Client: Which surface does the binder cover? The target is a DinB family protein from Actinomycetes: MSYGLRDLDGVRVELCDECGFDDRGLGPLPAAFAEVYASLQQLERHPDAGRRPEEETWSGSEYAEHCVDVADQILAICDRAAGRPESASVVSLSQAAAATDDLMGALSATQWEAVTDGWPFEVRVRGALIHLLHDLEHHVLDVRRGYAKLALADGVEVVTSRR

The starting minibinder is: MSPERRREALRELEEMLAAAPTATPEEKIEHLRQIARHLRRGEISARETMKAVMALKEEIYEHRDDDPAIMRRARLAMHAVFRAAGEQSRAQR

This is the structural model for those sequences.
Amino acid sequence: MSYGLRDLDGVRVELCDECGFDDRGLGPLPAAFAEVYASLQQLERHPDAGRRPEEETWSGSEYAEHCVDVADQILAICDRAAGRPESASVVSLSQAAAATDDLMGALSATQWEAVTDGWPFEVRVRGALIHLLHDLEHHVLDVRRGYAKLALADGVEVVTSRR
Amino acid sequence: MSPERRREALRELEEMLAAAPTATPEEKIEHLRQIARHLRRGEISARETMKAVMALKEEIYEHRDDDPAIMRRARLAMHAVFRAAGEQSRAQR
């Protein structure tokens, strides 16, 4: 889960010590989003995607569905703050990836810094997208950990991929 | 669903938001569970819950090292909120 925004010398940053997210070290956002959405799409296709690793821990499919829901919500928030028309809801990781990329390509410099609504503190469009990126990257780890737990519980011999 | 139930749910959200910095861990968990219930009953929308949910999440993560068992229960409560919000949104598509 995200750690939330913090002021560091007057700059708001997003940090998470559970997954290692640090917005200060990010490369270009379009490339980062393309990578994380591709990872989630690959993870969604895993043979165990429908299996929960434990009764109280989501399956890969459940996490993927959550990621789509969060993307849909944040993209709508960004559209509104930027004065853009309401767009169609996203219902898949593929649609979320395309919509996220389209939004970033359409924003002017002023729109990137527009203040969004719906947060308990001030968040600009850029910050909302950074938060989305963090949520997506965080859940890649959750899903990978879940698949590893299932493999260990199934007694499957682990075959290294270094060949 | 009555307009009175919806107005009361919205008032409860405002109270949860205001109380988040001082709520106990148990209160934060119960507030998240109540939000999930309001979402499932259709009394509030996911967008309307966002401020309170983010404020509760922020406060929970500020204290994540205090009691790991609380963190697990809080994560489950947050998952219940996210699932209820997603189910509501998908039902509208």

Consultant: Its third helix lies across the target's Tyr3, Arg80 and the loop from Gly118 to Pro120. Its fourth covers the target's Trp58, His66 and several acidic residues. All structures and outcomes here are computed, not measured.

Client: What does E58N+Y61H+R90H do?

Consultant: Binder Glu58 grazes target residues 3 to 5, Tyr61 packs on target Tyr3, and Arg90 forms salt bridges with target Glu65 and Asp69. The variant is predicted to weaken binding sharply. No reliable pose emerges, and the three substitutions cannot be judged separately.

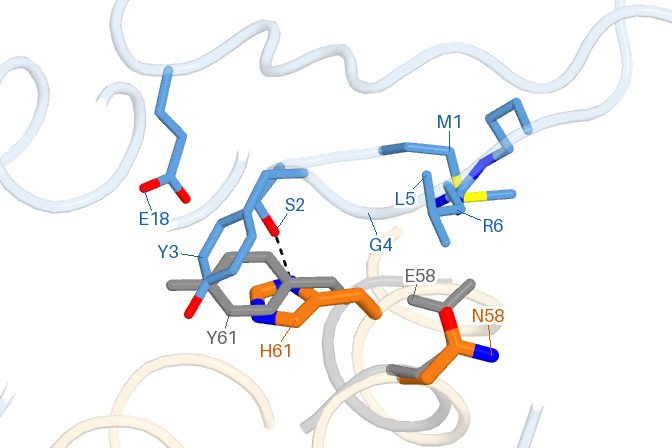
Y61H and E58N near target Tyr3 and Leu5, with old side chains gray, new ones orange and target residues blue. Here and below, any dashes link polar atoms that lie close in one sampled model; some don't hold up in repeat predictions, and the text doesn't count them.

Client: And R47K?

Consultant: Binder Arg47 rests against target Arg80 despite their like charges. Lysine is predicted to weaken binding. It loses the packing but stays near Arg80, probably leaving the repulsion uncompensated.

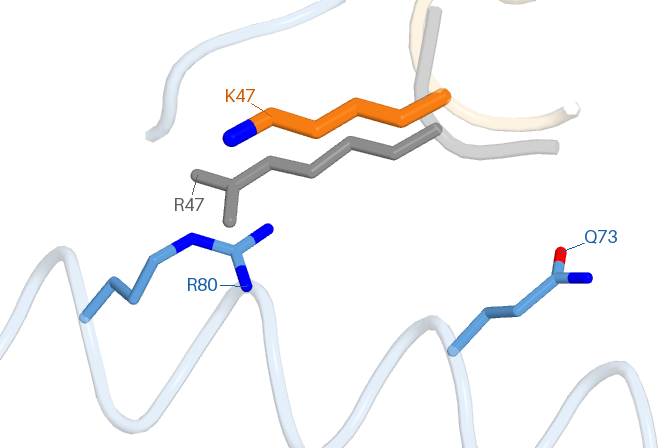
R47K beside target Gln73 and Arg80.

Client: What about R47K+K51E?

Consultant: Besides that Arg47 contact, this alters binder Lys51, which packs on target Gly118 and Trp119 and shares a backbone hydrogen bond with Gly118. Predicted binding falls steeply, with no dependable pose. Since R47K alone costs less, Glu51 seems to add harm, perhaps by placing negative charge near target Asp117.

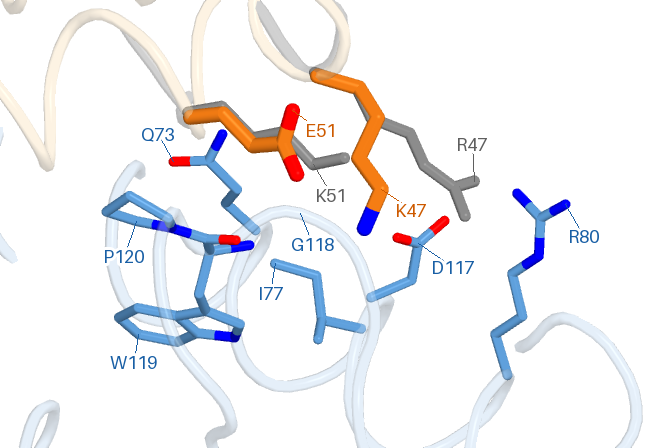
K51E and R47K laid onto the parent's pose, near target Arg80, Asp117 and Trp119.

Client: How does R64A fare?

Consultant: Arg64, in a binder loop, forms a salt bridge with target Asp17. Alanine is predicted to weaken binding greatly. The complex cannot be modelled confidently, and one lost bridge may not explain so large an effect.

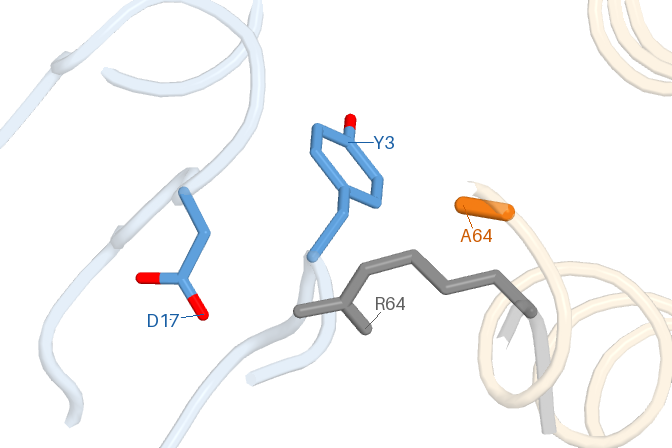
R64A with target Tyr3 and Asp17.

Client: What happens with E58F+E62A+M78L?

Consultant: Binder Glu58 only skims the target, binder Glu62 pairs with target Arg6, and Met78 makes no lasting contact. Together the substitutions are predicted to strengthen binding, so this becomes the parent.

Phe58 packs among target Tyr3, Leu5, Trp119, Phe121 and His131, while Ala62 brushes Tyr3 and Leu78 stays off the interface. Binder Lys57 gains a hydrogen bond to target His131 and a salt bridge to Asp135, although the Arg64 bridge disappears. A ring plausibly suits this largely nonpolar patch better than a carboxylate, but the variant does not isolate it.

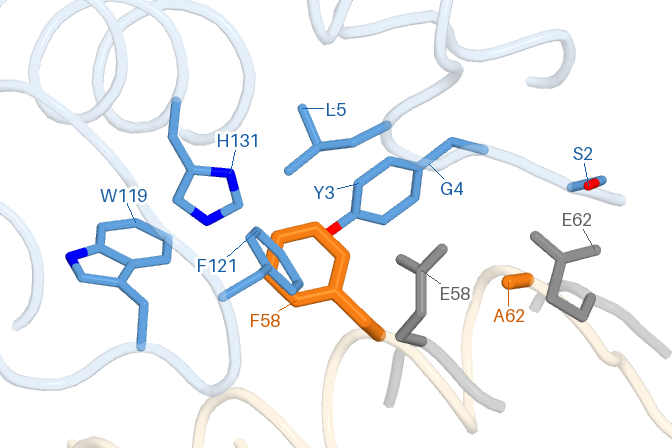
E58F and E62A with target Tyr3, Leu5, Trp119, Phe121 and His131.

Client: And K51R+A55R+Y61V?

Consultant: Binder Lys51 lies along target Gly118 to Pro120, Ala55 sits on Pro120, and Tyr61 on Tyr3. A large loss of binding is predicted, and the pose shifts. Arg51 reaches target Asp117 but lacks the backbone hydrogen bond, while Arg55 and Val61 make only glancing contact. Binder Lys57 also loses its salt bridge. The new charge pair apparently cannot replace the close fit.

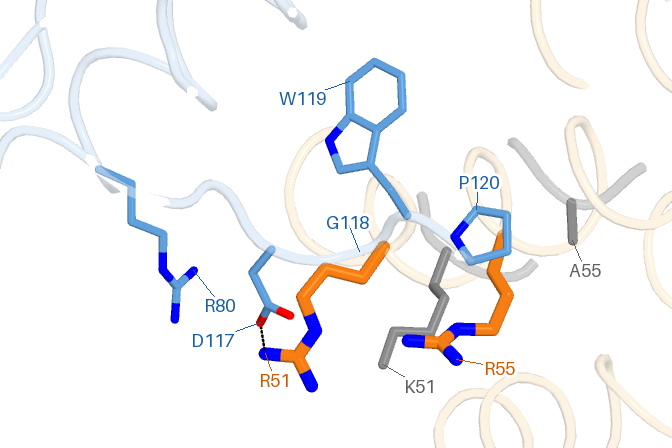
K51R and A55R beside target Asp117 to Pro120.

Client: What does R64I do?

Consultant: In this parent, binder Arg64 packs on target Met1 and hydrogen-bonds to its backbone. Predicted binding is essentially unchanged. Ile64 merely brushes target Glu18, so arginine seems dispensable here. The contrast with alanine could reflect side-chain size or the different parent. Arg64 stays.

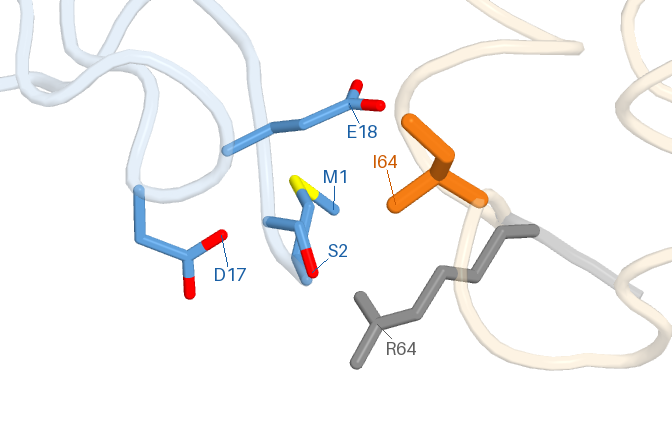
R64I near target Met1, Asp17 and Glu18.

Client: How about K51L+F58W?

Consultant: Binder Lys51 holds the target loop around Gly118, and Phe58 fills the patch between target Tyr3 and Trp119. The pair is predicted to weaken binding severely, leaving no trustworthy pose. Tryptophan may be too bulky, or leucine may fit the loop poorly.

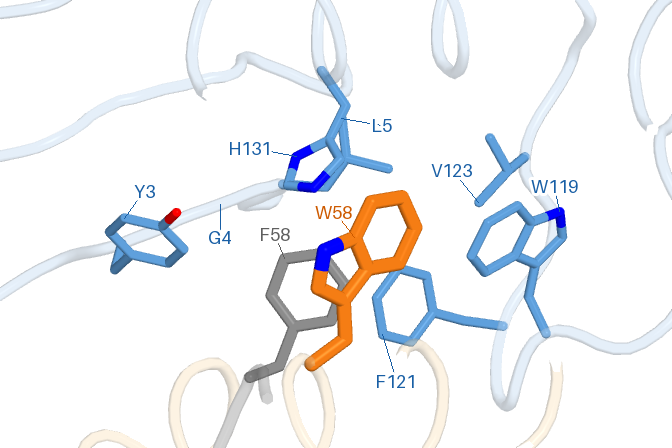
F58W among target Tyr3, Trp119, Phe121 and His131.

Client: And R47E?

Consultant: Binder Arg47 still lies against target Arg80, and in this parent also pairs with target Asp117. Reversing the charge is predicted to strengthen binding, and the substitution is carried forward. Glu47 keeps the packing on Arg80 and forms a salt bridge with it, so attraction probably replaces repulsion. Binder His79 also gains a hydrogen bond to target His66.

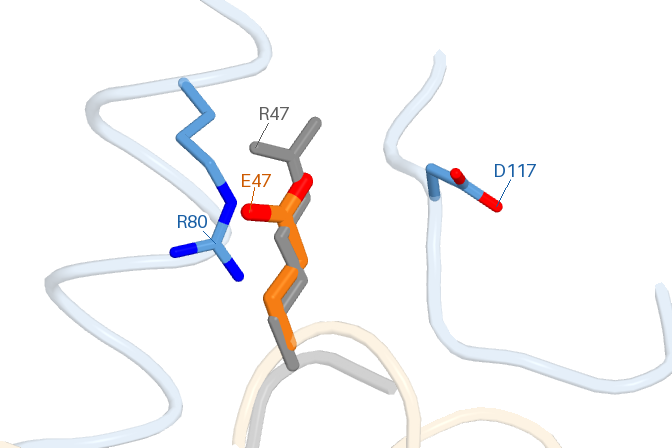
R47E with target Arg80 and Asp117.

Client: What comes of A46N+E47D+M50L?

Consultant: Binder Ala46 grazes target Gln73, Glu47 engages Arg80, and Met50 packs on target Ile77 and Gly118. The prediction is weaker binding. Asn46 adds no firm contact, Asp47 keeps the salt bridge without the packing, and Leu50 loses Ile77. Shorter reach at 47 and 50 is a plausible cause, though their shares are unknown.

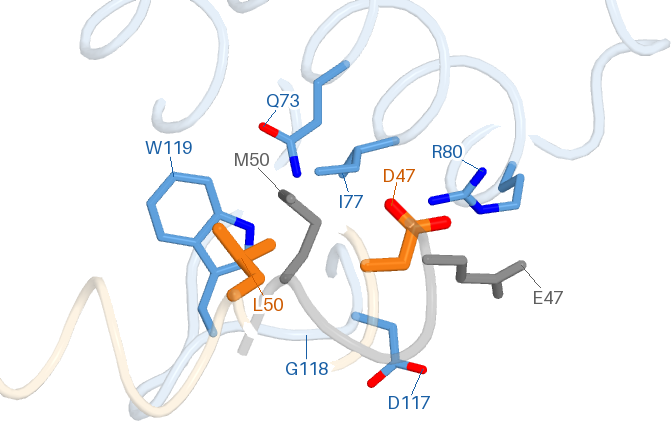
M50L and E47D near target Ile77, Arg80 and Gly118.

Client: What about G86R?

Consultant: Binder Gly86 lightly touches target Asp69, Asp72 and Gln73. Arginine is predicted to weaken binding substantially. It does pack on target Val68 and Val91 and pair with Asp69, but binder Arg75, His79 and Ala85 lose contacts with target Glu18, His66 and Gln73, respectively. The bulky side chain may unseat the fourth helix.

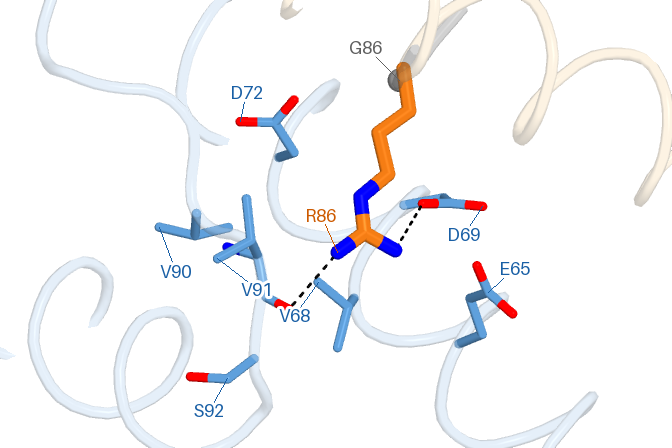
G86R with target Val68, Asp69 and Val91.

Client: And F58S?

Consultant: In the current parent, binder Phe58 packs on target Tyr3 and Gly4. With serine, predicted binding drops heavily and no convincing pose remains. A small polar group presumably leaves the patch unfilled, which suggests this parent depends on the ring.

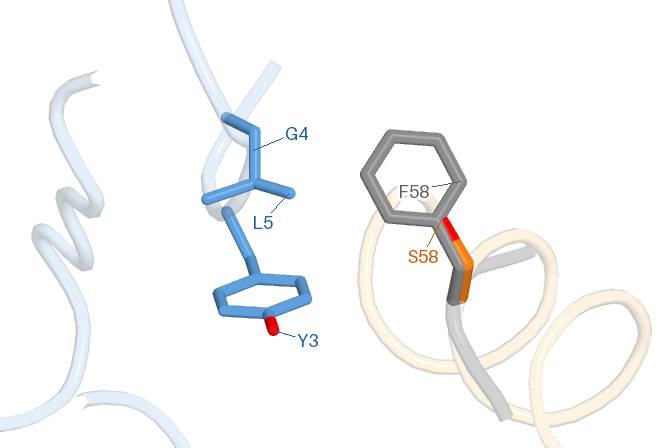
F58S laid onto the parent's pose, beside target Tyr3, Gly4 and Leu5.

Client: How does E47Q+L76Q compare?

Consultant: Binder Glu47 packs and pairs with target Arg80, while Leu76 rests on target Glu56 and Trp58. Binding is predicted to stay about level, and the parent is retained. Gln47 keeps the packing without the salt bridge, and Gln76 trades packing for a hydrogen bond to the backbone of Glu56. The effects may offset each other, or position 47 may mainly need reach without positive charge.

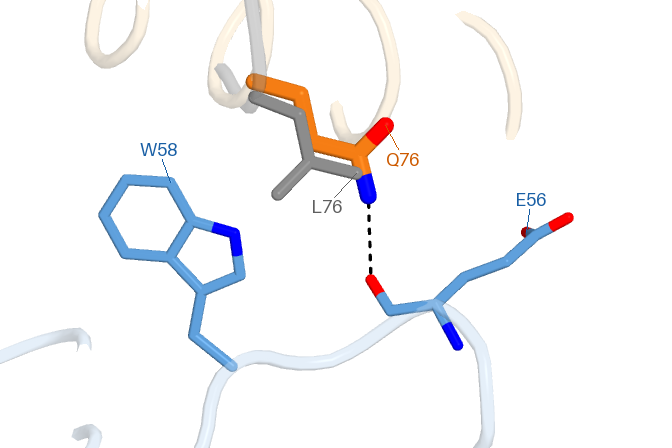
L76Q next to target Glu56 and Trp58.

Client: What does K57M+F82L+R90T do?

Consultant: Binder Lys57 bonds to target His131 and Asp135, and Phe82 packs on target His66, Val70 and Gln73. Binder Arg90 pairs with target Asp69 and touches Val91. This variant is predicted to weaken binding drastically, and its pose is unreliable. It removes two charges and an aromatic ring at once, and any of those losses could be responsible.

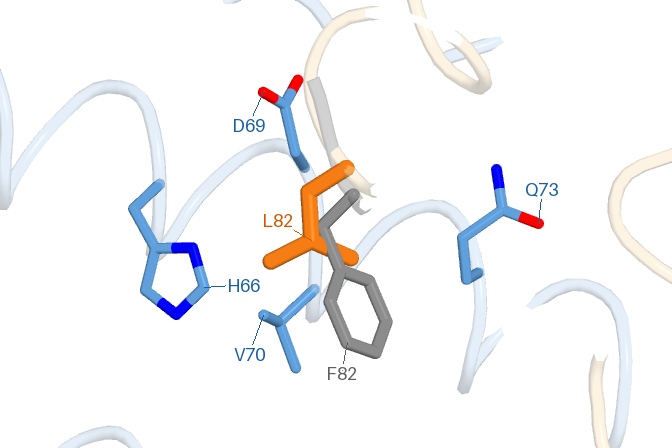
F82L laid onto the parent's pose, near target His66, Val70 and Gln73.

Client: And R75K?

Consultant: Binder Arg75 forms a salt bridge with target Glu18. Lysine makes little predicted difference to binding and is not adopted. It only skims target Met1 and Glu18, suggesting that this bridge contributes little.

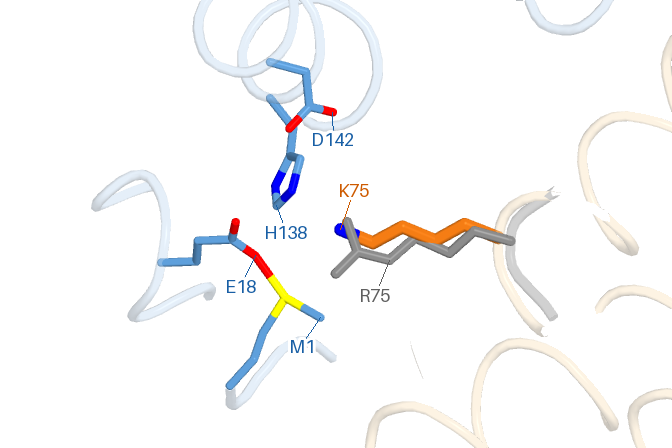
R75K near target Met1 and Glu18.

Client: What happens with Q34E+A85M?

Consultant: Binder Gln34 has no consistent target contact, and Ala85 packs on target Gln73. The variant is predicted to strengthen binding and becomes the parent. Glu34 remains away from the interface, while Met85 packs on Gln73. Binder Met50, Met54 and Phe58 gain packing on target Gln73, His131 and Pro120, respectively, though hydrogen bonds from binder Lys51 and His79 are lost. The longer methionine may improve the fit, but an indirect effect of Glu34 remains possible.

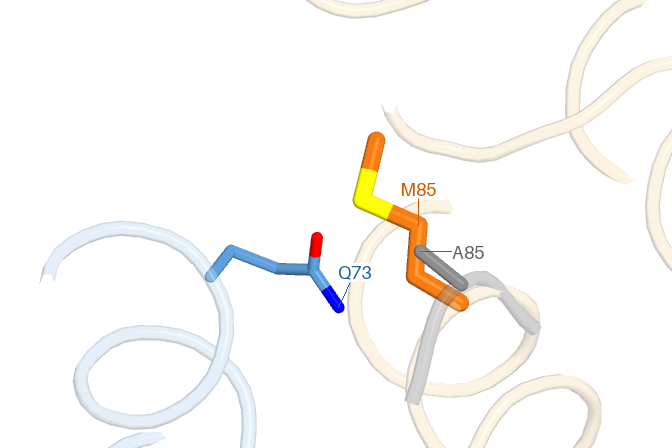
A85M against target Gln73.

Client: Which design is best overall?

Consultant: That last variant, which carries Q34E+R47E+E58F+E62A+M78L+A85M. It has a confidently modelled interface and is predicted to bind much more strongly than the starting design. Its sequence is: MSPERRREALRELEEMLAAAPTATPEEKIEHLREIARHLRRGEISAEETMKAVMALKFEIYAHRDDDPAIMRRARLALHAVFRAMGEQSRAQR

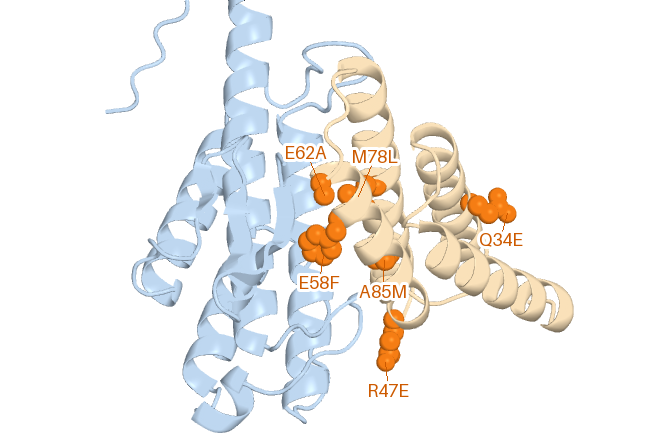
The final complex, with the target pale blue, the binder pale orange and side chains that differ from the start as orange spheres.

Client: So what does this target want from a binder?

Consultant: The predictions favor phenylalanine at binder position 58, filling the patch around target Tyr3, Trp119 and Phe121. At 47 they favor a side chain long enough to pack on target Arg80 without repelling it, with glutamate the best supported. They also favor a small residue at 86.

Evidence from combined substitutions is less certain. It supports methionine at binder positions 50 and 85 near target Ile77 and Gln73, binder Lys51 and Ala55 along the target's Gly118 loop, and binder Tyr61 and Phe82 for aromatic packing. It also supports binder Lys57 and Arg90 facing target Asp135 and Asp69.

Binder positions 75 and 76 appear more tolerant, and 64 accepts isoleucine, although alanine fares badly in the starting design. The predictions argue against positive charge at 47, glutamate at 51, serine at 58 and arginine at 86, where an added salt bridge comes with lost contacts along the helix.